User: The target is the energy transducer TonB from Commensalibacter intestini.

Target sequence: MRIERLILSQDGLILSLGGRPLNGISIEYPKAMIQAGKEGEVSLSCDIEETGVTSHCHITQSSGEKSFDAESLQYVRQAHYKPRLNHGVVEKEYARQYLFKFQKEQ

Starting antibody Fv, numbered sequentially along each chain: VH: EVQLVESGAEVVKPGASVKMSCKASGYTFTYYYMHWIKQTPGQGLEWIGAILTYNGKTSYTQKFKVKATLTSDKSSSTAYMQLSSLTSEDSAVYFCARGGGNPQTPFDYWGQGTSVTVSS VL: DIVMTQSPASLTVSLGQRATISCRASKSVILDGFSEVHWYQQRPGQPPKLLIYLAEFLQSGVPARFNGSGSGTDFTLNIHPVEEEDAATYYCQHVYELPLTFGSGTKLEIK

In silico complex, binder last:
């Protein structure tokens, strides 16, 4: 699986797939998960509307920890992406796949 | 340093209109919704509606569809709300608040509020 | 429209004790295993501030003495131990569908 972003924090890493939002938002390692020493991986799906906002975001594979799932869901719901183009025309993109992997820094 | 700075208090007569502003800074204005919320003493918070500043698309609570008009100006990063045909029931504090592109996002930054007083 | 019913309308709590605030939605607000409810704090003279998202998760910078719980229709905000700075009005909000609606608010006073 190809990683698109590495997000470094004091207490861990977040590896991501699904594209970089235009609006500069950050995904964060949940504090409760850092304190518990937990790691996780969340898969999600969203549609990208012709306006670039996301819709129909849902978890496709839970990490097993609601905190990781909630952080990832909130992130993709806030994201604004470049709309998909088909022969120069803006169109809705269906079921874009996301992955977020929360790892402790080694 | 995301900031939303609203226009000053208004004292107006019944039947008039008022247009208030919410100037955004510290982020890219066109990547977010701007929401408007009415606060009255004793009745709390009412969601008026939102505008997607990217394309100007609006949605409103039914109660406010005739009362309120939401607009925005990309070049000045400013959202506006106009209230028409004012009555004493429109006396309130009006907040602007930023939301993400998906309507389920919470309002993470709020303006300081614009007080509107409608007096005879 | 979904109605959010808060109780009590006001309460007074001694410093260091527990404050419990209830919010009930007129229909279930679960989407994909998460309750679509947020909580806000409004101190006198200030705008609301986000405390809790998706019923139970703390917004960044919010002290751990705030705790959100509940699912579906019944939600609770707990504050323990209560501090002087917690004197405020608290609002729940659903974001399950349009229009977005808030609870009527709960005013917390510190004794």
């Amino acid at each position: 699986m190809r990683i698109e972003r590495l997000i470094l924090s004091q207490d861990g890493l977040i590896l991501s797939l699904g594209g970089r939002p235009l609006n500069g938002i950050s995904i964060e390692y949940p504090k409760a998960m850092i304190q518990a020493g937990k790691e996780g991986e969340v898969s999600l799906s969203c549609d990208i509307e012709e306006t670039g906002v996301t819709s129909h975001c849902h978890i496709t594979q839970s990490s097993g920890e609601k905190s990781f799932d909630a952080e990832s869901l909130q992130y993709v719901r806030q994201a604004h992406y470049k709309p998909r183009l088909n022969h120069g025309v803006v169109e809705k993109e269906y079921a874009r796949q996301y992955l977020f992997k929360f790892q402790k820094e080694q | 340093e995301v900031q939303l700075v609203e226009s000053g208090a208004e004292v107006v007569k019944p039947g008039a209109s008022v247009k208030m502003s919410c100037k955004a800074s510290g982020y890219t204005f066109t990547y977010y919704y701007m929401h408007w919320i009415k606060q009255t003493p004793g009745q709390g918070l009412e969601w008026i509606g939102a505008i997607l500043t990217y394309n100007g698309k609006t949605s409103y609570t039914q109660k406010f569809k005739v009362k309120a008009t939401l607009t925005s100006d990309k070049s000045s990063s400013t959202a506006y709300m106009q209230l028409s045909s004012l009555t004493s029931e429109d006396s309130a504090v009006y907040f602007c608040a930023r939301g993400g592109g998906n309507p389920q996002t919470p309002f993470d930054y709020w303006g300081q509020g614009t007080s509107v007083t409608v007096s005879s | 429209d979904i109605v959010m019913t808060q109780s009590p309308a006001s309460l007074t709590v001694s410093l260091g004790q527990r404050a419990t605030i209830s919010c009930r939605a007129s229909k279930s607000v679960i989407l994909d295993g998460f309750s679509e409810v947020h909580w806000y704090q409004q101190r006198p003279g200030q705008p609301p501030k986000l405390l809790i998202y998706l019923a139970e998760f703390l917004q960044s910078g919010v002290p751990a003495r705030f705790n959100g719980s509940g699912s579906g229709t019944d939600f609770t905000l707990n504050i323990h131990p209560v501090e002087e700075e917690d004197a405020a009005t608290y609002y729940c909000q659903h974001v399950y569908e349009l229009p977005l609606t808030f609870g009527s608010g709960t005013k917390l006073e510190i004794k």

Expert: All structures and binding outcomes here are computed predictions, not measurements.

User: VH Y54 in CDR-H2 rests on target T51, which VH N55 only grazes. Is VH Y54->L + N55->D an upgrade?

Expert: Yes, a predicted upgrade, and this mutant becomes the template. Both contacts persist. A smaller hydrophobic side chain may suit T51, but neither substitution can be credited alone.

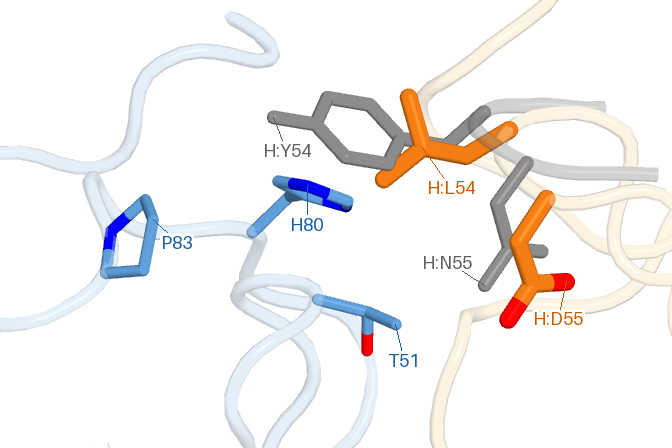
VH Y54->L + N55->D near target T51, H80 and P83, with old side chains gray, new ones orange and target residues blue. Only one of the repeated predictions is pictured each time, with dashes for its possible hydrogen bonds; the discussion ignores those that don't recur across predictions.

User: VH L54 touches target T51, and VL F34 in CDR-L1 covers target D69, A70 and L73. Does VH L54->I + VL F34->V improve binding?

Expert: No, predicted binding is far worse, and no reliable bound structure emerges. Valine may be too short to cover that helix, though this pair cannot assign blame.

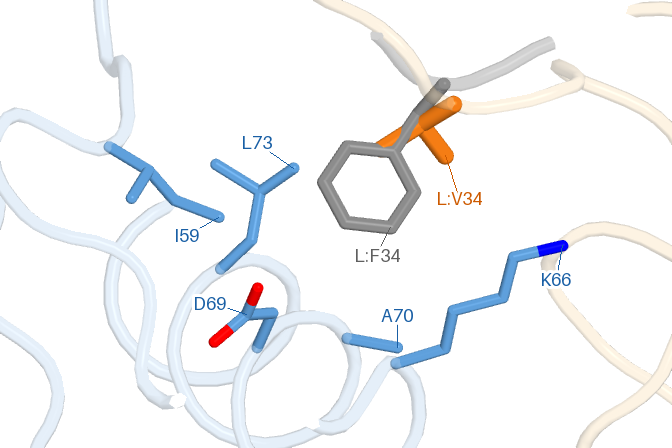
VL F34->V near target D69, A70 and L73.

User: VH D55 skims target T51. Would you expect VH D55->Y to help engagement?

Expert: No, it should hinder engagement. The tyrosine settles against T51 and VH Y32 gains a hydrogen bond to the target N23 backbone, but VH L54 loses T51. The ring seems to displace a useful neighbour.

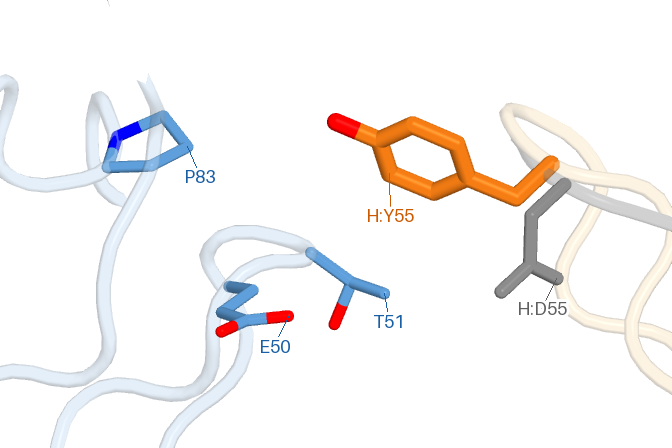
VH D55->Y near target E50, T51 and P83.

User: VL Y53, a framework residue, contacts target A70 and Q74 and hydrogen-bonds to E71. Would VH D55->N + VL Y53->F destabilise the complex?

Expert: No, predicted stability stays about the same, so the template stands. VH N55 skims T51 as aspartate does, and VL F53 keeps A70 and Q74 without the hydrogen bond. Unless the effects cancel, neither the charge nor the hydroxyl matters much.

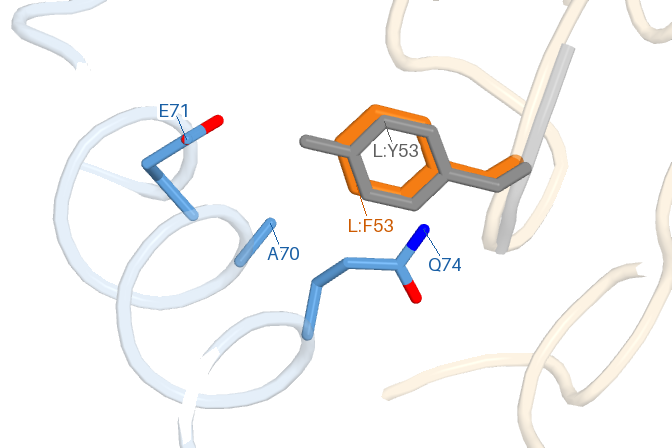
VL Y53->F near target A70, E71 and Q74.

User: VH G101 in CDR-H3 brushes target V53 and R77. Give a verdict on VH D55->E + G101->E: tighter, looser or the same?

Expert: Much looser in the prediction, with no dependable binding mode. Glutamate may not fit where glycine sits, but the two substitutions are confounded.

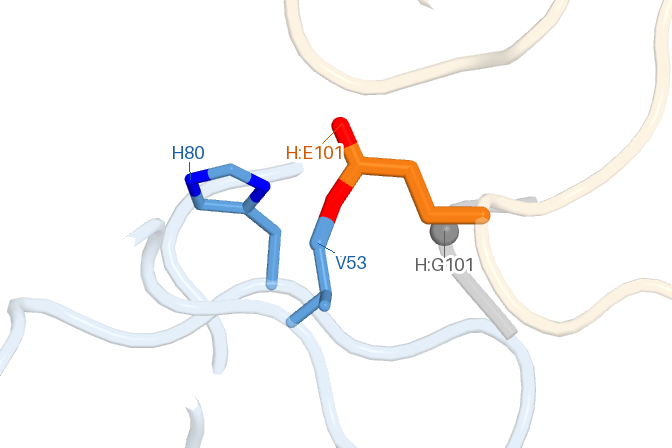
VH G101->E near target V53 and H80.

User: VH T105 in CDR-H3 lies against target R77 and Q78. Is VH T105->S an upgrade?

Expert: No, a predicted downgrade. Serine hardly reaches either residue, suggesting that threonine's methyl group supplies useful packing against this helix.

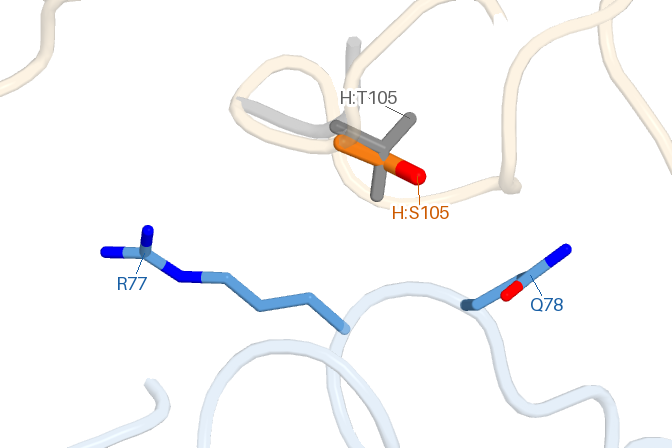
VH T105->S near target R77 and Q78.

User: VH Y31 in CDR-H1 nestles against target L22, N23 and H80, with a backbone hydrogen bond to H80. Does VH Y31->W make it bind better?

Expert: No, it is predicted to bind far worse. Tryptophan keeps all those contacts, so they don't explain the drop. Its larger ring system may fit these loops poorly.

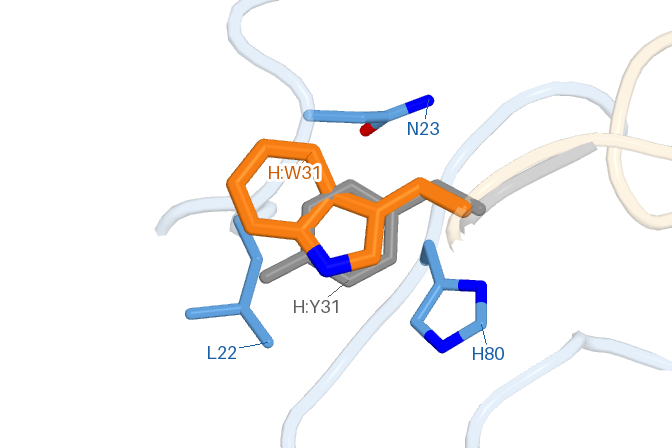
VH Y31->W near target L22, N23 and H80.

User: VL E56 in CDR-L2 forms a salt bridge with target K66. Should VL E56->D help engagement?

Expert: No, it is expected to hinder it. Aspartate makes no lasting target contact. It has the same charge but, one methylene shorter, apparently cannot reach the lysine.

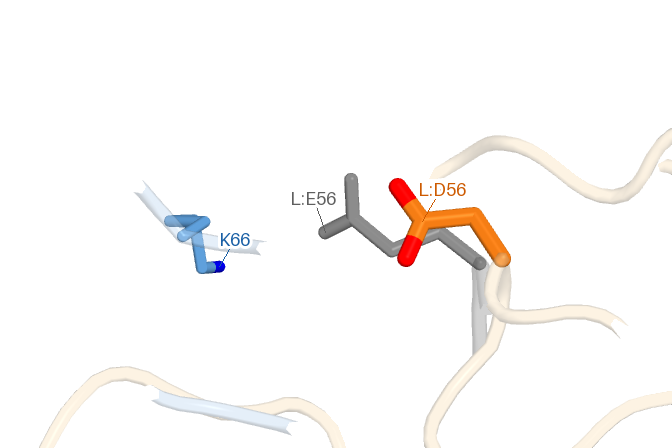
VL E56->D near target K66.

User: Next door, VL F57 lies across target K66, S67 and A70. Would you expect VL F57->V to destabilise the complex?

Expert: Yes, the complex is predicted to be greatly destabilised. Valine only grazes A70, and a new contact between VL F34 and target I59 does not compensate. This helical surface probably needs a broad side chain.

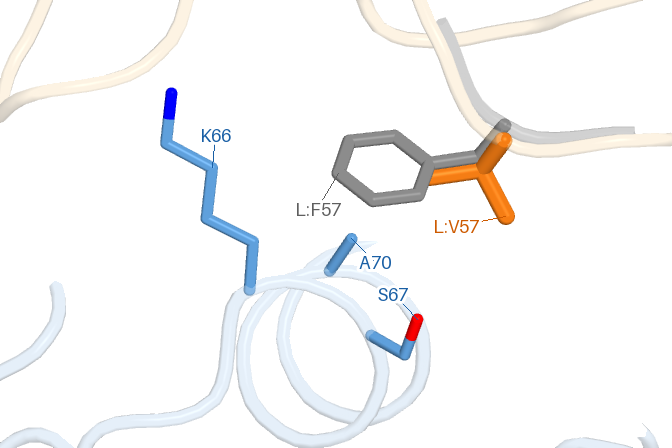
VL F57->V near target K66, S67 and A70.

User: VL Y96 in CDR-L3 has no persistent target contact. Is VL Y96->S tighter, looser or the same?

Expert: About the same, as modelled, and it is not kept. Serine makes no stable contact either, consistent with a position outside the interface.

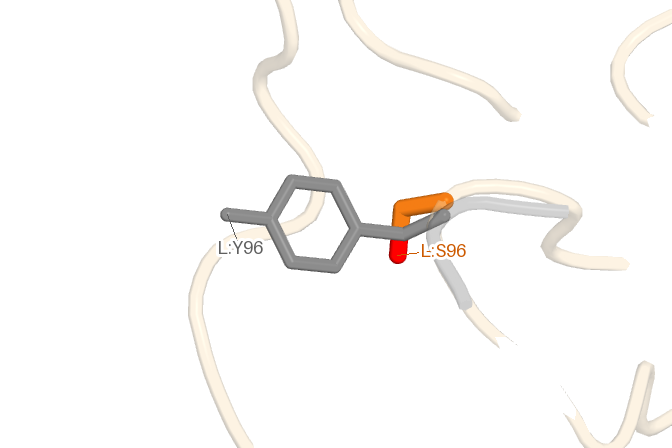
VL Y96->S, with no target residue close enough to draw.

User: Back to VH T105, on target R77 and Q78, and VL F57, on target K66, S67 and A70. Is VH T105->R + VL F57->L an upgrade?

Expert: No, a large predicted downgrade, without a trustworthy bound arrangement. Arginine could crowd and repel R77, while leucine gives up the aromatic face. Either or both could be responsible.

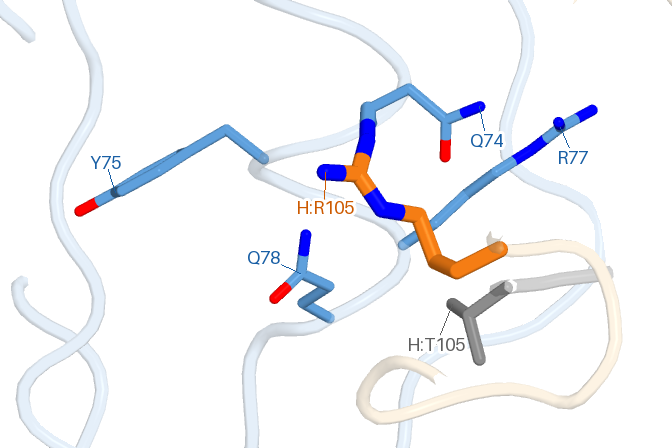
VH T105->R near target Q74, R77 and Q78.

User: VH L54 still rests on target T51. Does VH L54->I alone improve binding?

Expert: Yes, predicted binding goes up, and this becomes the template. Isoleucine keeps T51, and VH D55 now packs there too, so the branching near the backbone may seat the loop better. This also points to VL F34->V as the likely problem in the earlier pair.

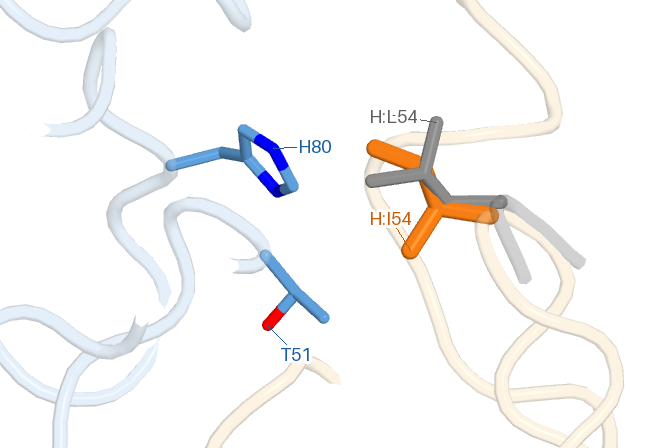
VH L54->I near target T51 and H80.

User: VL Y53 touches target A70 and Q74 and hydrogen-bonds to E71. Would you expect VL Y53->S to help?

Expert: No, predicted engagement seems unaffected, so tyrosine stays. Serine loses A70 and E71 but hydrogen-bonds to Q74, while VL L54 picks up Q74 and VL F34 reaches target I59. These gains may offset the missing ring.

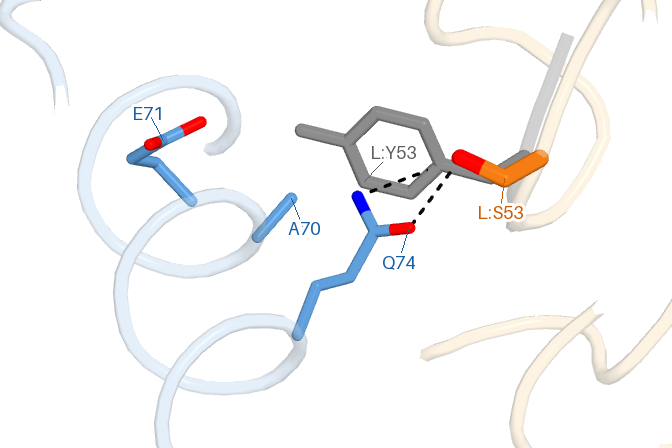
VL Y53->S near target A70, E71 and Q74.

User: VH G101 lightly touches target V53 and R77. Would VH G101->A destabilise the complex?

Expert: Yes, the prediction is strong destabilisation. Alanine presses on V53, while VH L52 loses target T51. Even a methyl may shift the neighbouring loops, or the backbone may need glycine's flexibility. Either would fit the earlier mutant with glutamate here.

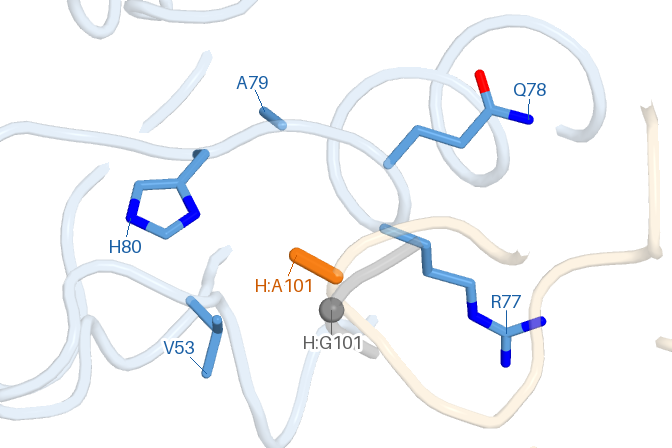
VH G101->A near target V53, R77 and H80.

User: Returning to VH Y31, against target L22, N23 and H80, what is the verdict on VH Y31->F?

Expert: About the same predicted binding, and the template is unchanged. Phenylalanine keeps those contacts and the backbone hydrogen bond, though VL D32 loses target H58. The hydroxyl looks dispensable and, given tryptophan's result, ring size seems to matter more.

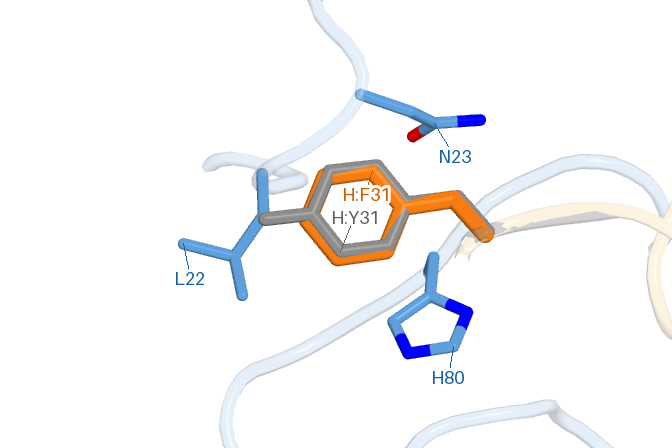
VH Y31->F near target L22, N23 and H80.

User: VH G100 in CDR-H3 just brushes target Q78. Is VH G100->S an upgrade?

Expert: No, a predicted downgrade. Serine packs against Q78, VL F34 gains target I59 and VL L54 gains target Q74, but VH D55 loses T51. The added side chain may nudge the binder into a less favorable position.

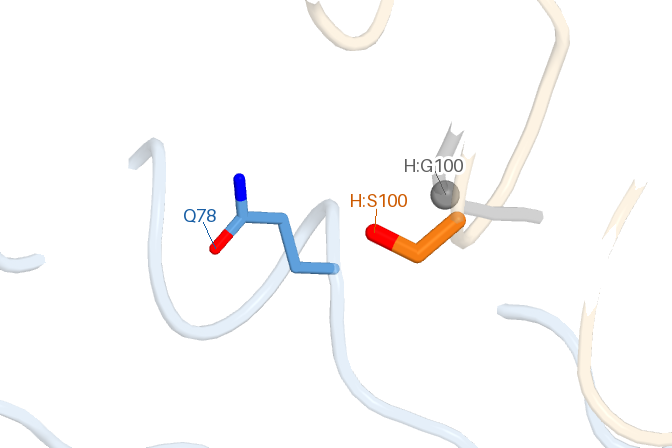
VH G100->S near target Q78.

User: Which design is best overall?

Expert: The current template, which differs from the start by VH Y54->I + N55->D and is predicted to bind far better, with a confidently modelled interface.

Final sequence: VH: EVQLVESGAEVVKPGASVKMSCKASGYTFTYYYMHWIKQTPGQGLEWIGAILTIDGKTSYTQKFKVKATLTSDKSSSTAYMQLSSLTSEDSAVYFCARGGGNPQTPFDYWGQGTSVTVSS VL: DIVMTQSPASLTVSLGQRATISCRASKSVILDGFSEVHWYQQRPGQPPKLLIYLAEFLQSGVPARFNGSGSGTDFTLNIHPVEEEDAATYYCQHVYELPLTFGSGTKLEIK

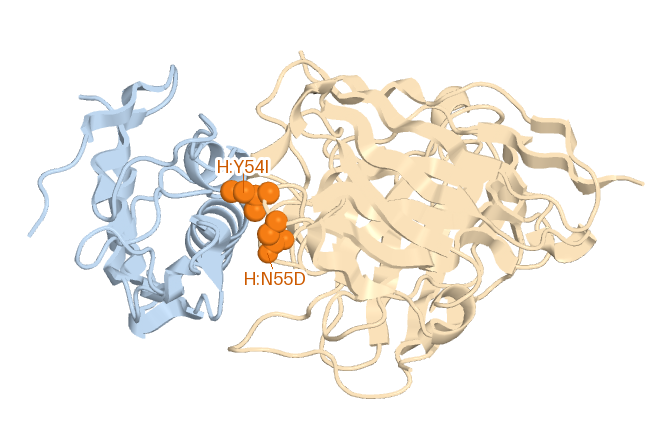
The whole final complex, with the target pale blue, the binder pale orange and side chains that differ from the start as orange spheres.

User: What does this target want from a binder?

Expert: The predictions favor broad aromatic cover on the helix running from target K66, supplied by VL F57 and probably VL F34, plus an acid long enough to reach K66 at VL E56. Further along, they favor VH T105 against target R77 and Q78. Target R77 also forms a salt bridge with VL E36 and hydrogen bonds with VH N102 and Q104, though no mutant tests these.

At target T51, they favor isoleucine at VH position 54 beside a compact aspartate or perhaps asparagine at 55. Target L22, N23 and H80 suit tyrosine or phenylalanine at VH position 31. VL Y53 and Y96 appear tolerant of change.

They disfavor adding side chains at VH G100 or G101, enlarging VH Y31 or D55, and shortening VH T105, VL E56 or VL F57. A new contact is no assurance of better predicted binding, especially when a neighbour loses its hold on T51.